Client: How does an antibody grip a surface where acidic side chains, which prefer water, lie beside exposed tryptophans? My target is a nucleotidyltransferase domain-containing protein from Variovorax.

Target sequence: MPALLRRPIGDILRDRSDARRAFLRPQIERTLVELRRNGVTCEVIGSFARVNETIDAETDLDILVERKGALTEGEIWNLAWSNLTDVDVDLVFAEHLPPRKVALMKEHARG

Starting Fv: VH: QVQLVQSGAEVKKPGASVKVSCKASGYSFTKAELHWVRQAPGQGLEWMGYISIKDDAIKYNEKFKGKATMTSDTSASTAYMELSSLRSDDTAVYYCARFNKRILSLDYWGQGTTVTVSS VL: DIVMTQSPSTLSASVGDRVTITCKASQSISKFLAWYQQKPGKAPKLLISDASTLQSGVPSRFSGSGSGTEFTLTISSLQPDDFATYFCQQTDMSPLTFGQGTKLEIK

Predicted starting complex, target first:
């Protein structure tokens, strides 16, 4: 009887991941809108961009910043932390990377 | 208990290279940037650049581009900085420091590594 | 590059004095400024982040203020442990430049 009542761990983890993604979606969308309003060219990359990848409470939200627009690095960080209160944020500034690495990160996000 | 432990003092001749290590413990190594700062004898602090461990993103202060090479070994929780073609004016204490992205500040520092370049 | 200029370069003071160290940025850095204390032969220690946020374990006699281009570090009643060199650093944009330092000496 106990084995018939257990769900596969993979299904449980996926349900938790989907719920966390739905919970964070408004914060993420608001952040991207505010950044873009200031002329920032940015997109979500990494685990959050790949919708079939399981995330957990320790998974960082990765945002690629291709152009800073009207903001400084400090201002972009401050805006991100102000809007993203329930997830750890990692900002990736494209200007600090080789162009080929940026292209690879964007390609992996489309998976 | 965040701790950054650097490799020991080095004495080098001009033209040589040196590789300084910075071993991290007490935090998630991949979630922070490690910055490198130098201090020439009797002088102030000079920012050299950083490495983002997770993204392998590296920003050099233009002054040190071509002089310094920053790398990391995630399995050893260790960052490295190599200085090439050493000159006497590369004599300094070299610090690694953890950049706390939430407060935009260097909140924990290694003990420093003295590199002396002399003929 | 943003130039950070500290004043004074050297400050002589007595235990119990109130001291103020100033840091000026060559352009606005909003509030993105850190203060560090360094004693001879030791690594710097973070005192204040975001211009005014006191770090855990730092005595309350330390305070920071300012925004834009002018910032101050104040020690309200100087203690023997406070004789050191103090550095500001802007963290608004790379390169993350330091001020030249202020050496606080016993009078």
């Amino acid at each position: 009887m106990p084995a018939l009542l257990r769900r596969p761990i993979g299904d449980i983890l996926r349900d938790r991941s989907d719920a966390r993604r739905a919970f964070l979606r408004p914060q993420i969308e608001r952040t991207l809108v505010e950044l873009r309003r200031n002329g920032v060219t940015c997109e979500v990359i990494g685990s959050f961009a790949r919708v079939n990848e399981t995330i957990d409470a320790e998974t960082d939200l990765d945002i690629l910043v291709e152009r800073k627009g009207a903001l400084t690095e400090g201002e972009i960080w401050n805006l991100a932390w102000s809007n993203l209160t329930d997830v750890d944020v990692d900002l990736v500034f494209a200007e600090h990377l080789p162009p080929r690495k940026v292209a690879l990160m964007k390609e992996h996000a489309r998976g | 208990q965040v701790q950054l432990v650097q490799s020991g003092a080095e004495v080098k001749k001009p033209g040589a290279s040196v590789k300084v290590s910075c071993k991290a413990s007490g935090y998630s190594f991949t979630k922070a940037e490690l910055h490198w700062v130098r201090q020439a004898p009797g002088q102030g602090l000079e920012w050299m650049g950083y490495i983002s461990i997770k993204d392998d993103a590296i920003k050099y202060n233009e002054k040190f581009k071509g002089k310094a090479t920053m790398t990391s070994d995630t399995s050893a929780s260790t960052a490295y900085m190599e200085l090439s073609s050493l000159r006497s004016d590369d004599t300094a204490v070299y610090y690694c420091a953890r950049f706390n992205k939430r407060i935009l500040s260097l909140d924990y520092w290694g003990q420093g590594t003295t590199v002396t370049v002399s003929s | 590059d943003i130039v950070m200029t500290q004043s004074p370069s050297t400050l002589s003071a007595s235990v119990g004095d109130r001291v103020t160290i100033t840091c000026k940025a060559s352009q606005s850095i909003s509030k993105f400024l850190a203060w560090y204390q360094q004693k001879p032969g030791k690594a710097p220690k973070l005192l204040i982040s975001d211009a005014s946020t006191l770090q855990s374990g730092v005595p309350s006699r330390f305070s920071g203020s300012g925004s834009g281009t002018e910032f101050t570090l104040t020690i309200s009643s100087l203690q023997p442990d406070d004789f050191a060199t103090y550095f500001c650093q802007q963290t608004d944009m790379s390169p993350l430049t330091f001020g030249q330092g202020t050496k606080l000496e016993i009078k």

Consultant: Every structure and outcome here is computed, not measured. Numbering runs sequentially along each chain. Initially, the heavy chain faces target D60, D62, D88, D90, W77, W81 and H96, while the light chain meets the target around T72 to N78. Each mutant is built on and compared with the working design, the best so far.

Client: Is heavy-chain L104F with light-chain S94F predicted to compromise binding?

Consultant: Yes, severely. Heavy-chain L104 in CDR-H3 normally rests against target G74 and W77, and light-chain S94 in CDR-L3 hydrogen-bonds to target E73. Phenylalanine lacks serine's hydroxyl, but the mutant cannot be placed reliably, and neither substitution can be blamed alone.

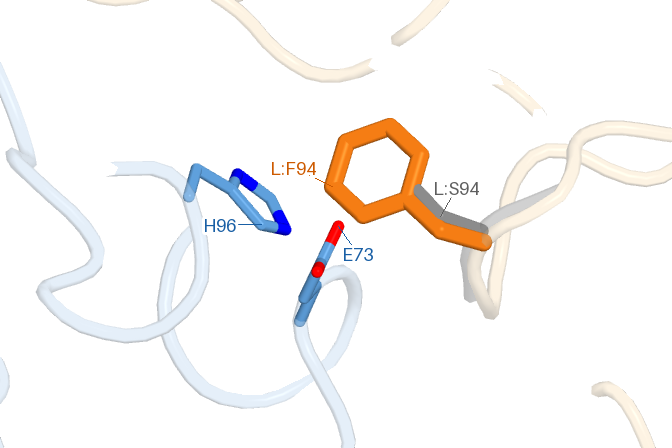
Light-chain S94F is overlaid on the earlier pose near target E73 and H96, with the old side chain gray, the new orange and target residues blue. In every panel, a dashed line is a polar contact in that particular model; a bond that most other predictions lack is treated as absent in the text.

Client: Is heavy-chain S52K expected to make a poorer binder?

Consultant: No, a better one in the model, so it enters the working design. This CDR-H2 serine has no stable contact, whereas lysine forms a salt bridge with target D90 and a hydrogen bond to the target L91 backbone. Heavy-chain K101 meanwhile trades target D90 for W81 and the V89 backbone, so the benefit may include that rearrangement.

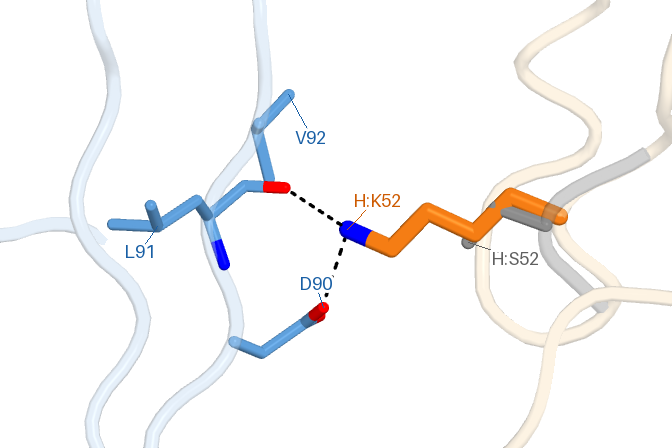
Heavy-chain S52K is shown with target D90, L91 and V92.

Client: Is predicted binding lost with heavy-chain I58T and light-chain D92H?

Consultant: Yes, it declines sharply. Heavy-chain I58 in CDR-H2 only grazes target H96, while light-chain D92 in CDR-L3 hydrogen-bonds to target T72 and pairs backbone to backbone with E73 and G74. With no dependable structure for the mutant, the cause stays open.

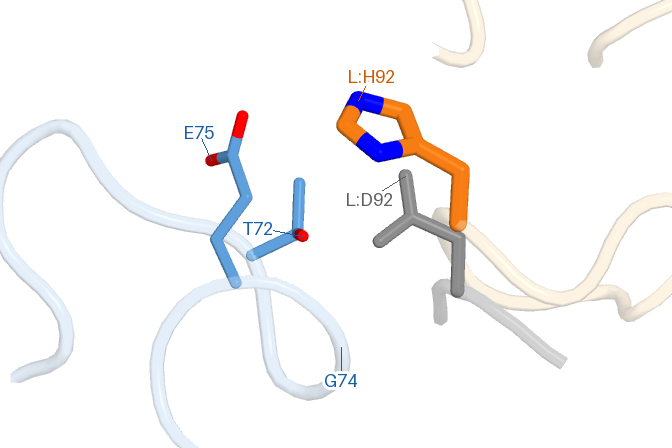
Light-chain D92H is shown with target T72, G74 and E75.

Client: Does light-chain L96F strengthen modelled binding?

Consultant: Yes, the prediction improves, and the substitution is kept. The CDR-L3 leucine makes no lasting contact, and phenylalanine just brushes target E73. Nearby light-chain S94 gains a backbone hydrogen bond to that glutamate, suggesting that the ring helps position the loop.

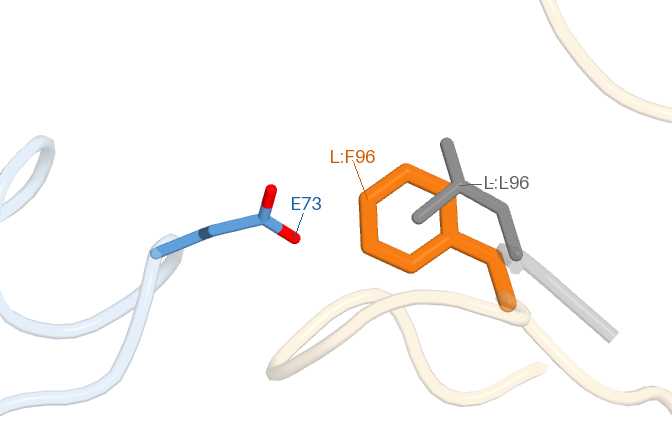
Light-chain L96F appears beside target E73.

Client: In which direction do heavy-chain L104E and light-chain F32Q push predicted binding?

Consultant: Steeply downward. The leucine covers target G74 and W77, and the CDR-L1 phenylalanine covers target G74, E75 and N78. No trustworthy arrangement emerges for their replacements. Losing nonpolar surface while adding negative charge near an acidic helix is a plausible joint cause.

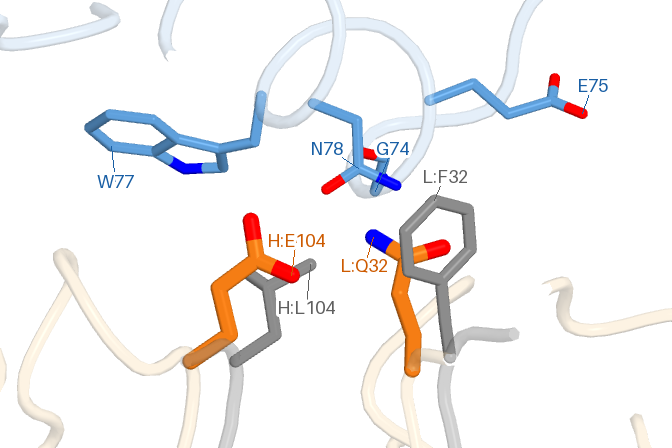
Light-chain F32Q and heavy-chain L104E appear with target G74, E75, W77 and N78.

Client: True or false: heavy-chain L34M would cost some predicted binding.

Consultant: False; computed binding is retained. Neither side chain at this CDR-H1 position engages the target consistently, and the working design keeps leucine.

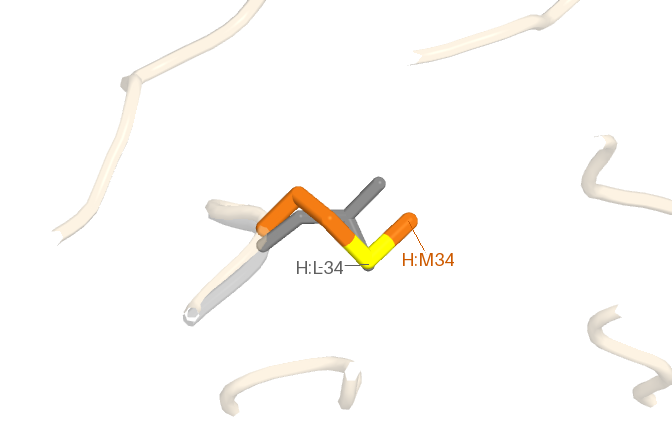
Heavy-chain L34M has no target residue close enough to draw.

Client: Does light-chain M93T compromise binding in the model?

Consultant: No, it roughly matches the working design, which stays unchanged. The CDR-L3 methionine lies against target T72, while threonine only skims T72 and E73. That packing therefore seems dispensable.

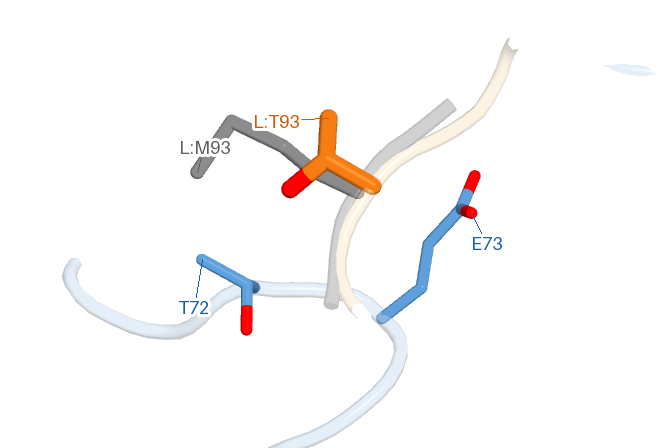
Light-chain M93T is shown with target T72 and E73.

Client: Is the light-chain M93H mutant a poorer predicted binder?

Consultant: Yes, a poorer one. Histidine loses the packing on target T72, light-chain S94 loses its backbone hydrogen bond to target E73, and heavy-chain A57 leaves target H96. Since threonine is tolerated, these indirect losses may matter more than methionine's own contact.

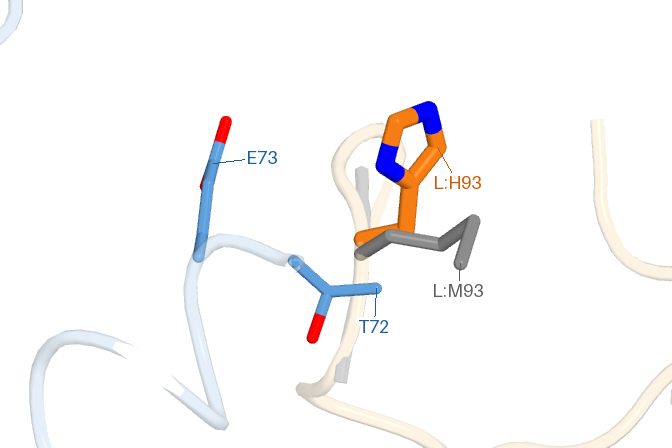
Light-chain M93H is shown with target T72 and E73.

Client: Is computed binding lost with heavy-chain L104F and light-chain D92T?

Consultant: Yes, it falls a long way. Phenylalanine keeps target W77 but loses G74, while threonine preserves the aspartate's contacts. Target E73 loses its hydrogen bonds to light-chain S94, gains one to heavy-chain Y50, and sits near heavy-chain E33. Repulsion between those glutamates may contribute, though neither substitution is isolated.

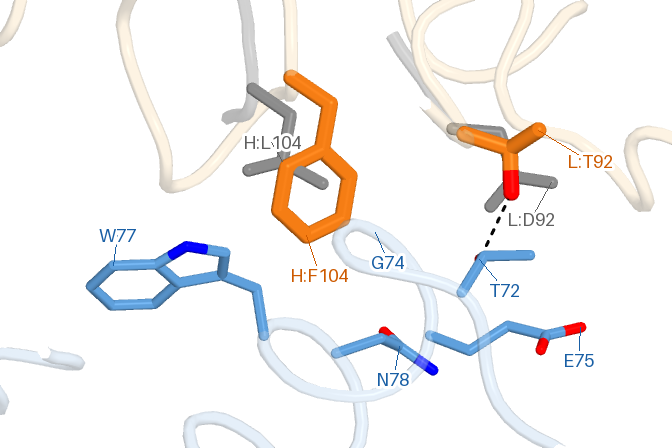
Light-chain D92T and heavy-chain L104F appear with target T72, G74, E75, W77 and N78.

Client: Does heavy-chain K101M strengthen predicted binding?

Consultant: No, it is expected to get much weaker. This CDR-H3 lysine lies against target W77 and W81, forms a salt bridge with D88 and hydrogen-bonds to the V89 backbone. Methionine keeps only the W77 packing and a backbone hydrogen bond to W81, and light-chain S94 also releases target E73. The site apparently needs lysine's charged tip as well as its hydrocarbon stem.

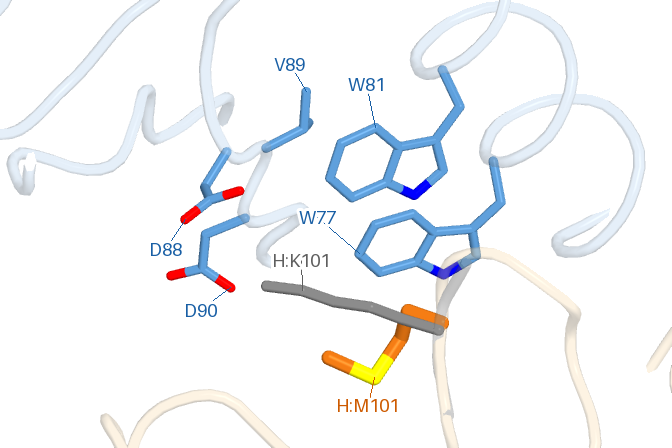
Heavy-chain K101M is shown with target W77, W81, D88, V89 and D90.

Client: Which way does heavy-chain R102F push modelled binding?

Consultant: Far downward. Both side chains at this CDR-H3 position rest on target W81, but only arginine pairs with target D88. An aromatic ring seemingly cannot make up for that salt bridge.

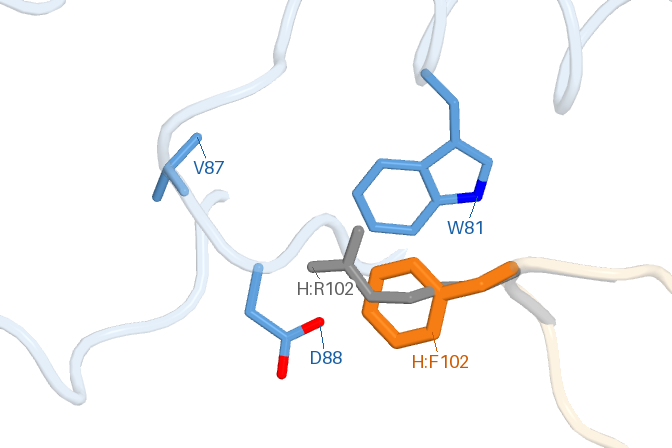
Heavy-chain R102F appears with target W81, V87 and D88.

Client: True or false: heavy-chain L104W would cost some computed binding.

Consultant: False; it stays about level, and leucine remains. Tryptophan keeps target G74 and W77 and reaches E73. Heavy-chain K101 gains a salt bridge to target D60 but loses its packing on W77, among other shifts that may cancel out. Bulk alone appears acceptable here.

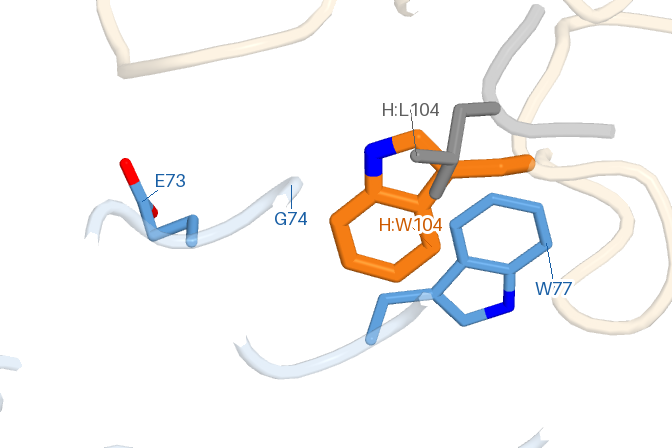
Heavy-chain L104W appears with target E73, G74 and W77.

Client: Is light-chain S94T predicted to compromise binding?

Consultant: Yes, it is. Serine hydrogen-bonds to target E73 through both side chain and backbone, whereas threonine hardly reaches it. The hydroxyl is still present, so the added methyl probably disturbs the geometry.

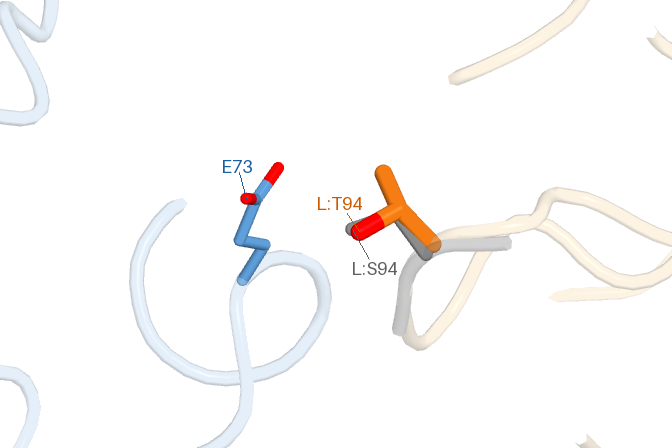
Light-chain S94T is shown beside target E73.

Client: Is heavy-chain K52G expected to give a poorer binder?

Consultant: No, a roughly equivalent one in the model, and lysine stays. Glycine gives up target D90 and L91, but heavy-chain K101 switches from target D88 back to D90, perhaps compensating. Lysine is thus not essential at this position, and the contacts do not explain why glycine matches it when serine falls short.

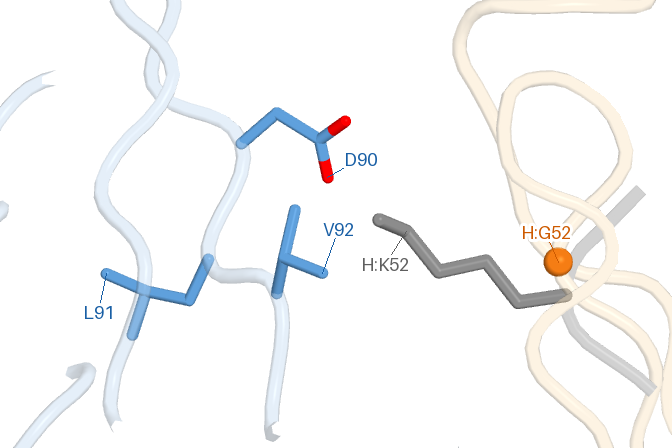
Heavy-chain K52G is shown with target D90, L91 and V92.

Client: Is predicted binding lost with light-chain F32W?

Consultant: No, it is preserved, though the working design keeps phenylalanine. Tryptophan still covers target G74 and N78, exchanging the E75 contact for a hydrogen bond to the G74 backbone, while heavy-chain L104 loses touch with that glycine. Either aromatic seems to suit this helix.

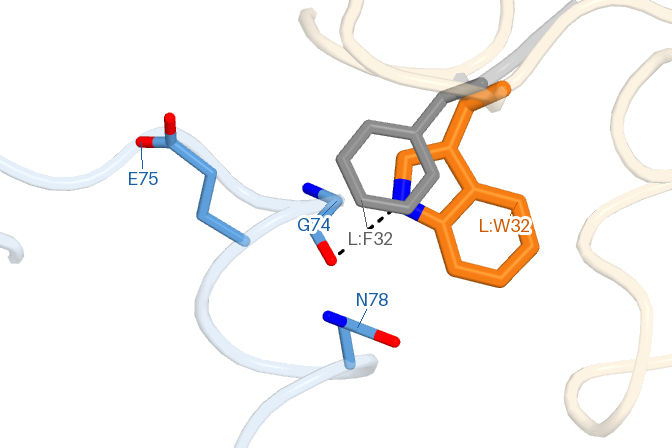
Light-chain F32W appears with target G74, E75 and N78.

Client: Does heavy-chain I53A with light-chain M93T strengthen computed binding?

Consultant: Yes, the prediction improves, and both are carried forward. Neither isoleucine nor alanine at this CDR-H2 position holds the target, and threonine merely grazes target T72. Some contacts elsewhere lapse, but heavy-chain D56 gains a salt bridge to target K101, heavy-chain D55 settles against target V92, and light-chain F96 against target E73. Since light-chain M93T alone is neutral, the alanine may help by resettling its loop, either independently or together with threonine.

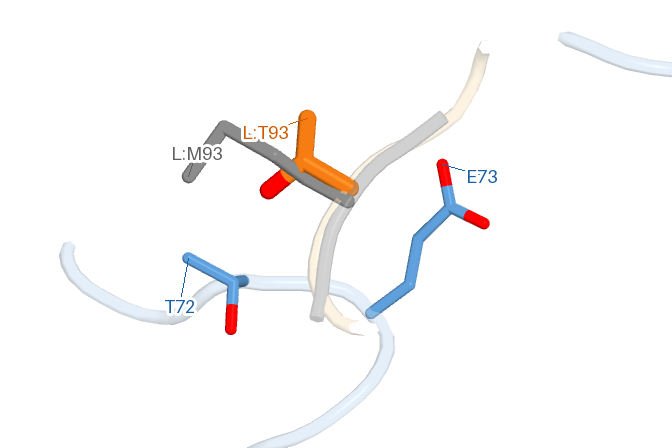
Light-chain M93T appears beside target T72 and E73.

Client: In which direction does heavy-chain K101M push predicted binding in this working design?

Consultant: Sharply downward again. Methionine stays on target W77 but loses the W81 packing, the D88 salt bridge and the hydrogen bond to V89. The same result on two backgrounds supports a need for the charged tip.

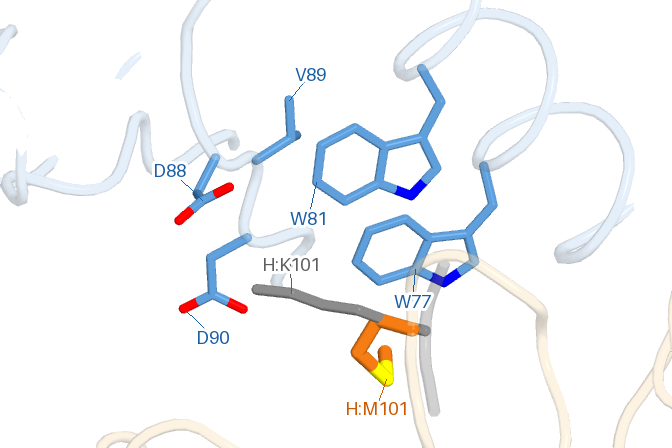
Heavy-chain K101M appears with target W77, W81, D88, V89 and D90.

Client: True or false: heavy-chain D56M with light-chain D92H would cost some modelled binding.

Consultant: True, and the predicted loss is large. Methionine in CDR-H2 forfeits the salt bridge to target K101. Histidine keeps target T72 and G74 and adds E75, but loses the backbone pairing with E73, which also loses a hydrogen bond to light-chain S94. Either substitution, or both, could be responsible.

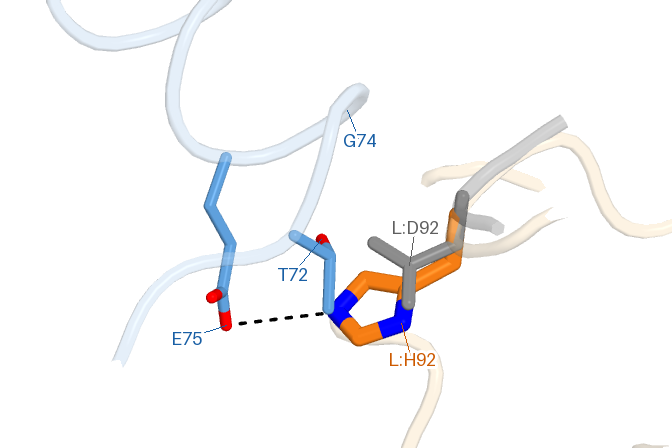
Light-chain D92H appears with target T72, G74 and E75.

Client: Which design comes out best overall?

Consultant: The one with heavy-chain S52K/I53A and light-chain M93T/L96F. It is predicted to bind far better than the start, with a confidently modelled interface.

Its sequence: VH: QVQLVQSGAEVKKPGASVKVSCKASGYSFTKAELHWVRQAPGQGLEWMGYIKAKDDAIKYNEKFKGKATMTSDTSASTAYMELSSLRSDDTAVYYCARFNKRILSLDYWGQGTTVTVSS VL: DIVMTQSPSTLSASVGDRVTITCKASQSISKFLAWYQQKPGKAPKLLISDASTLQSGVPSRFSGSGSGTEFTLTISSLQPDDFATYFCQQTDTSPFTFGQGTKLEIK

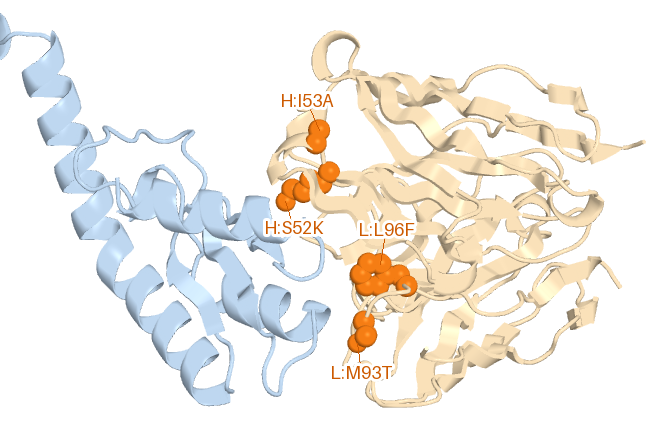
The final complex shows the target in pale blue, the binder in pale orange and side chains that differ from the start as orange spheres.

Client: What does this target want from a binder?

Consultant: The predictions favor long, positive side chains at heavy-chain K101 and R102, which lie against target W81 while pairing with D88. Heavy-chain K31, K52 and K54 meet further target aspartates, although K52 is replaceable, and heavy-chain D56 complements target K101.

Along the target helix, they favor leucine or tryptophan at heavy-chain 104, an aromatic at light-chain 32, and serine at light-chain 94 with phenylalanine at 96 beside target E73. Heavy-chain A53 with light-chain T93 seems to help indirectly.

They argue against removing either of those CDR-H3 charges, enlarging light-chain S94 or placing histidine at light-chain 93. Light-chain D92 is also prudent to keep, although that evidence comes only from paired substitutions.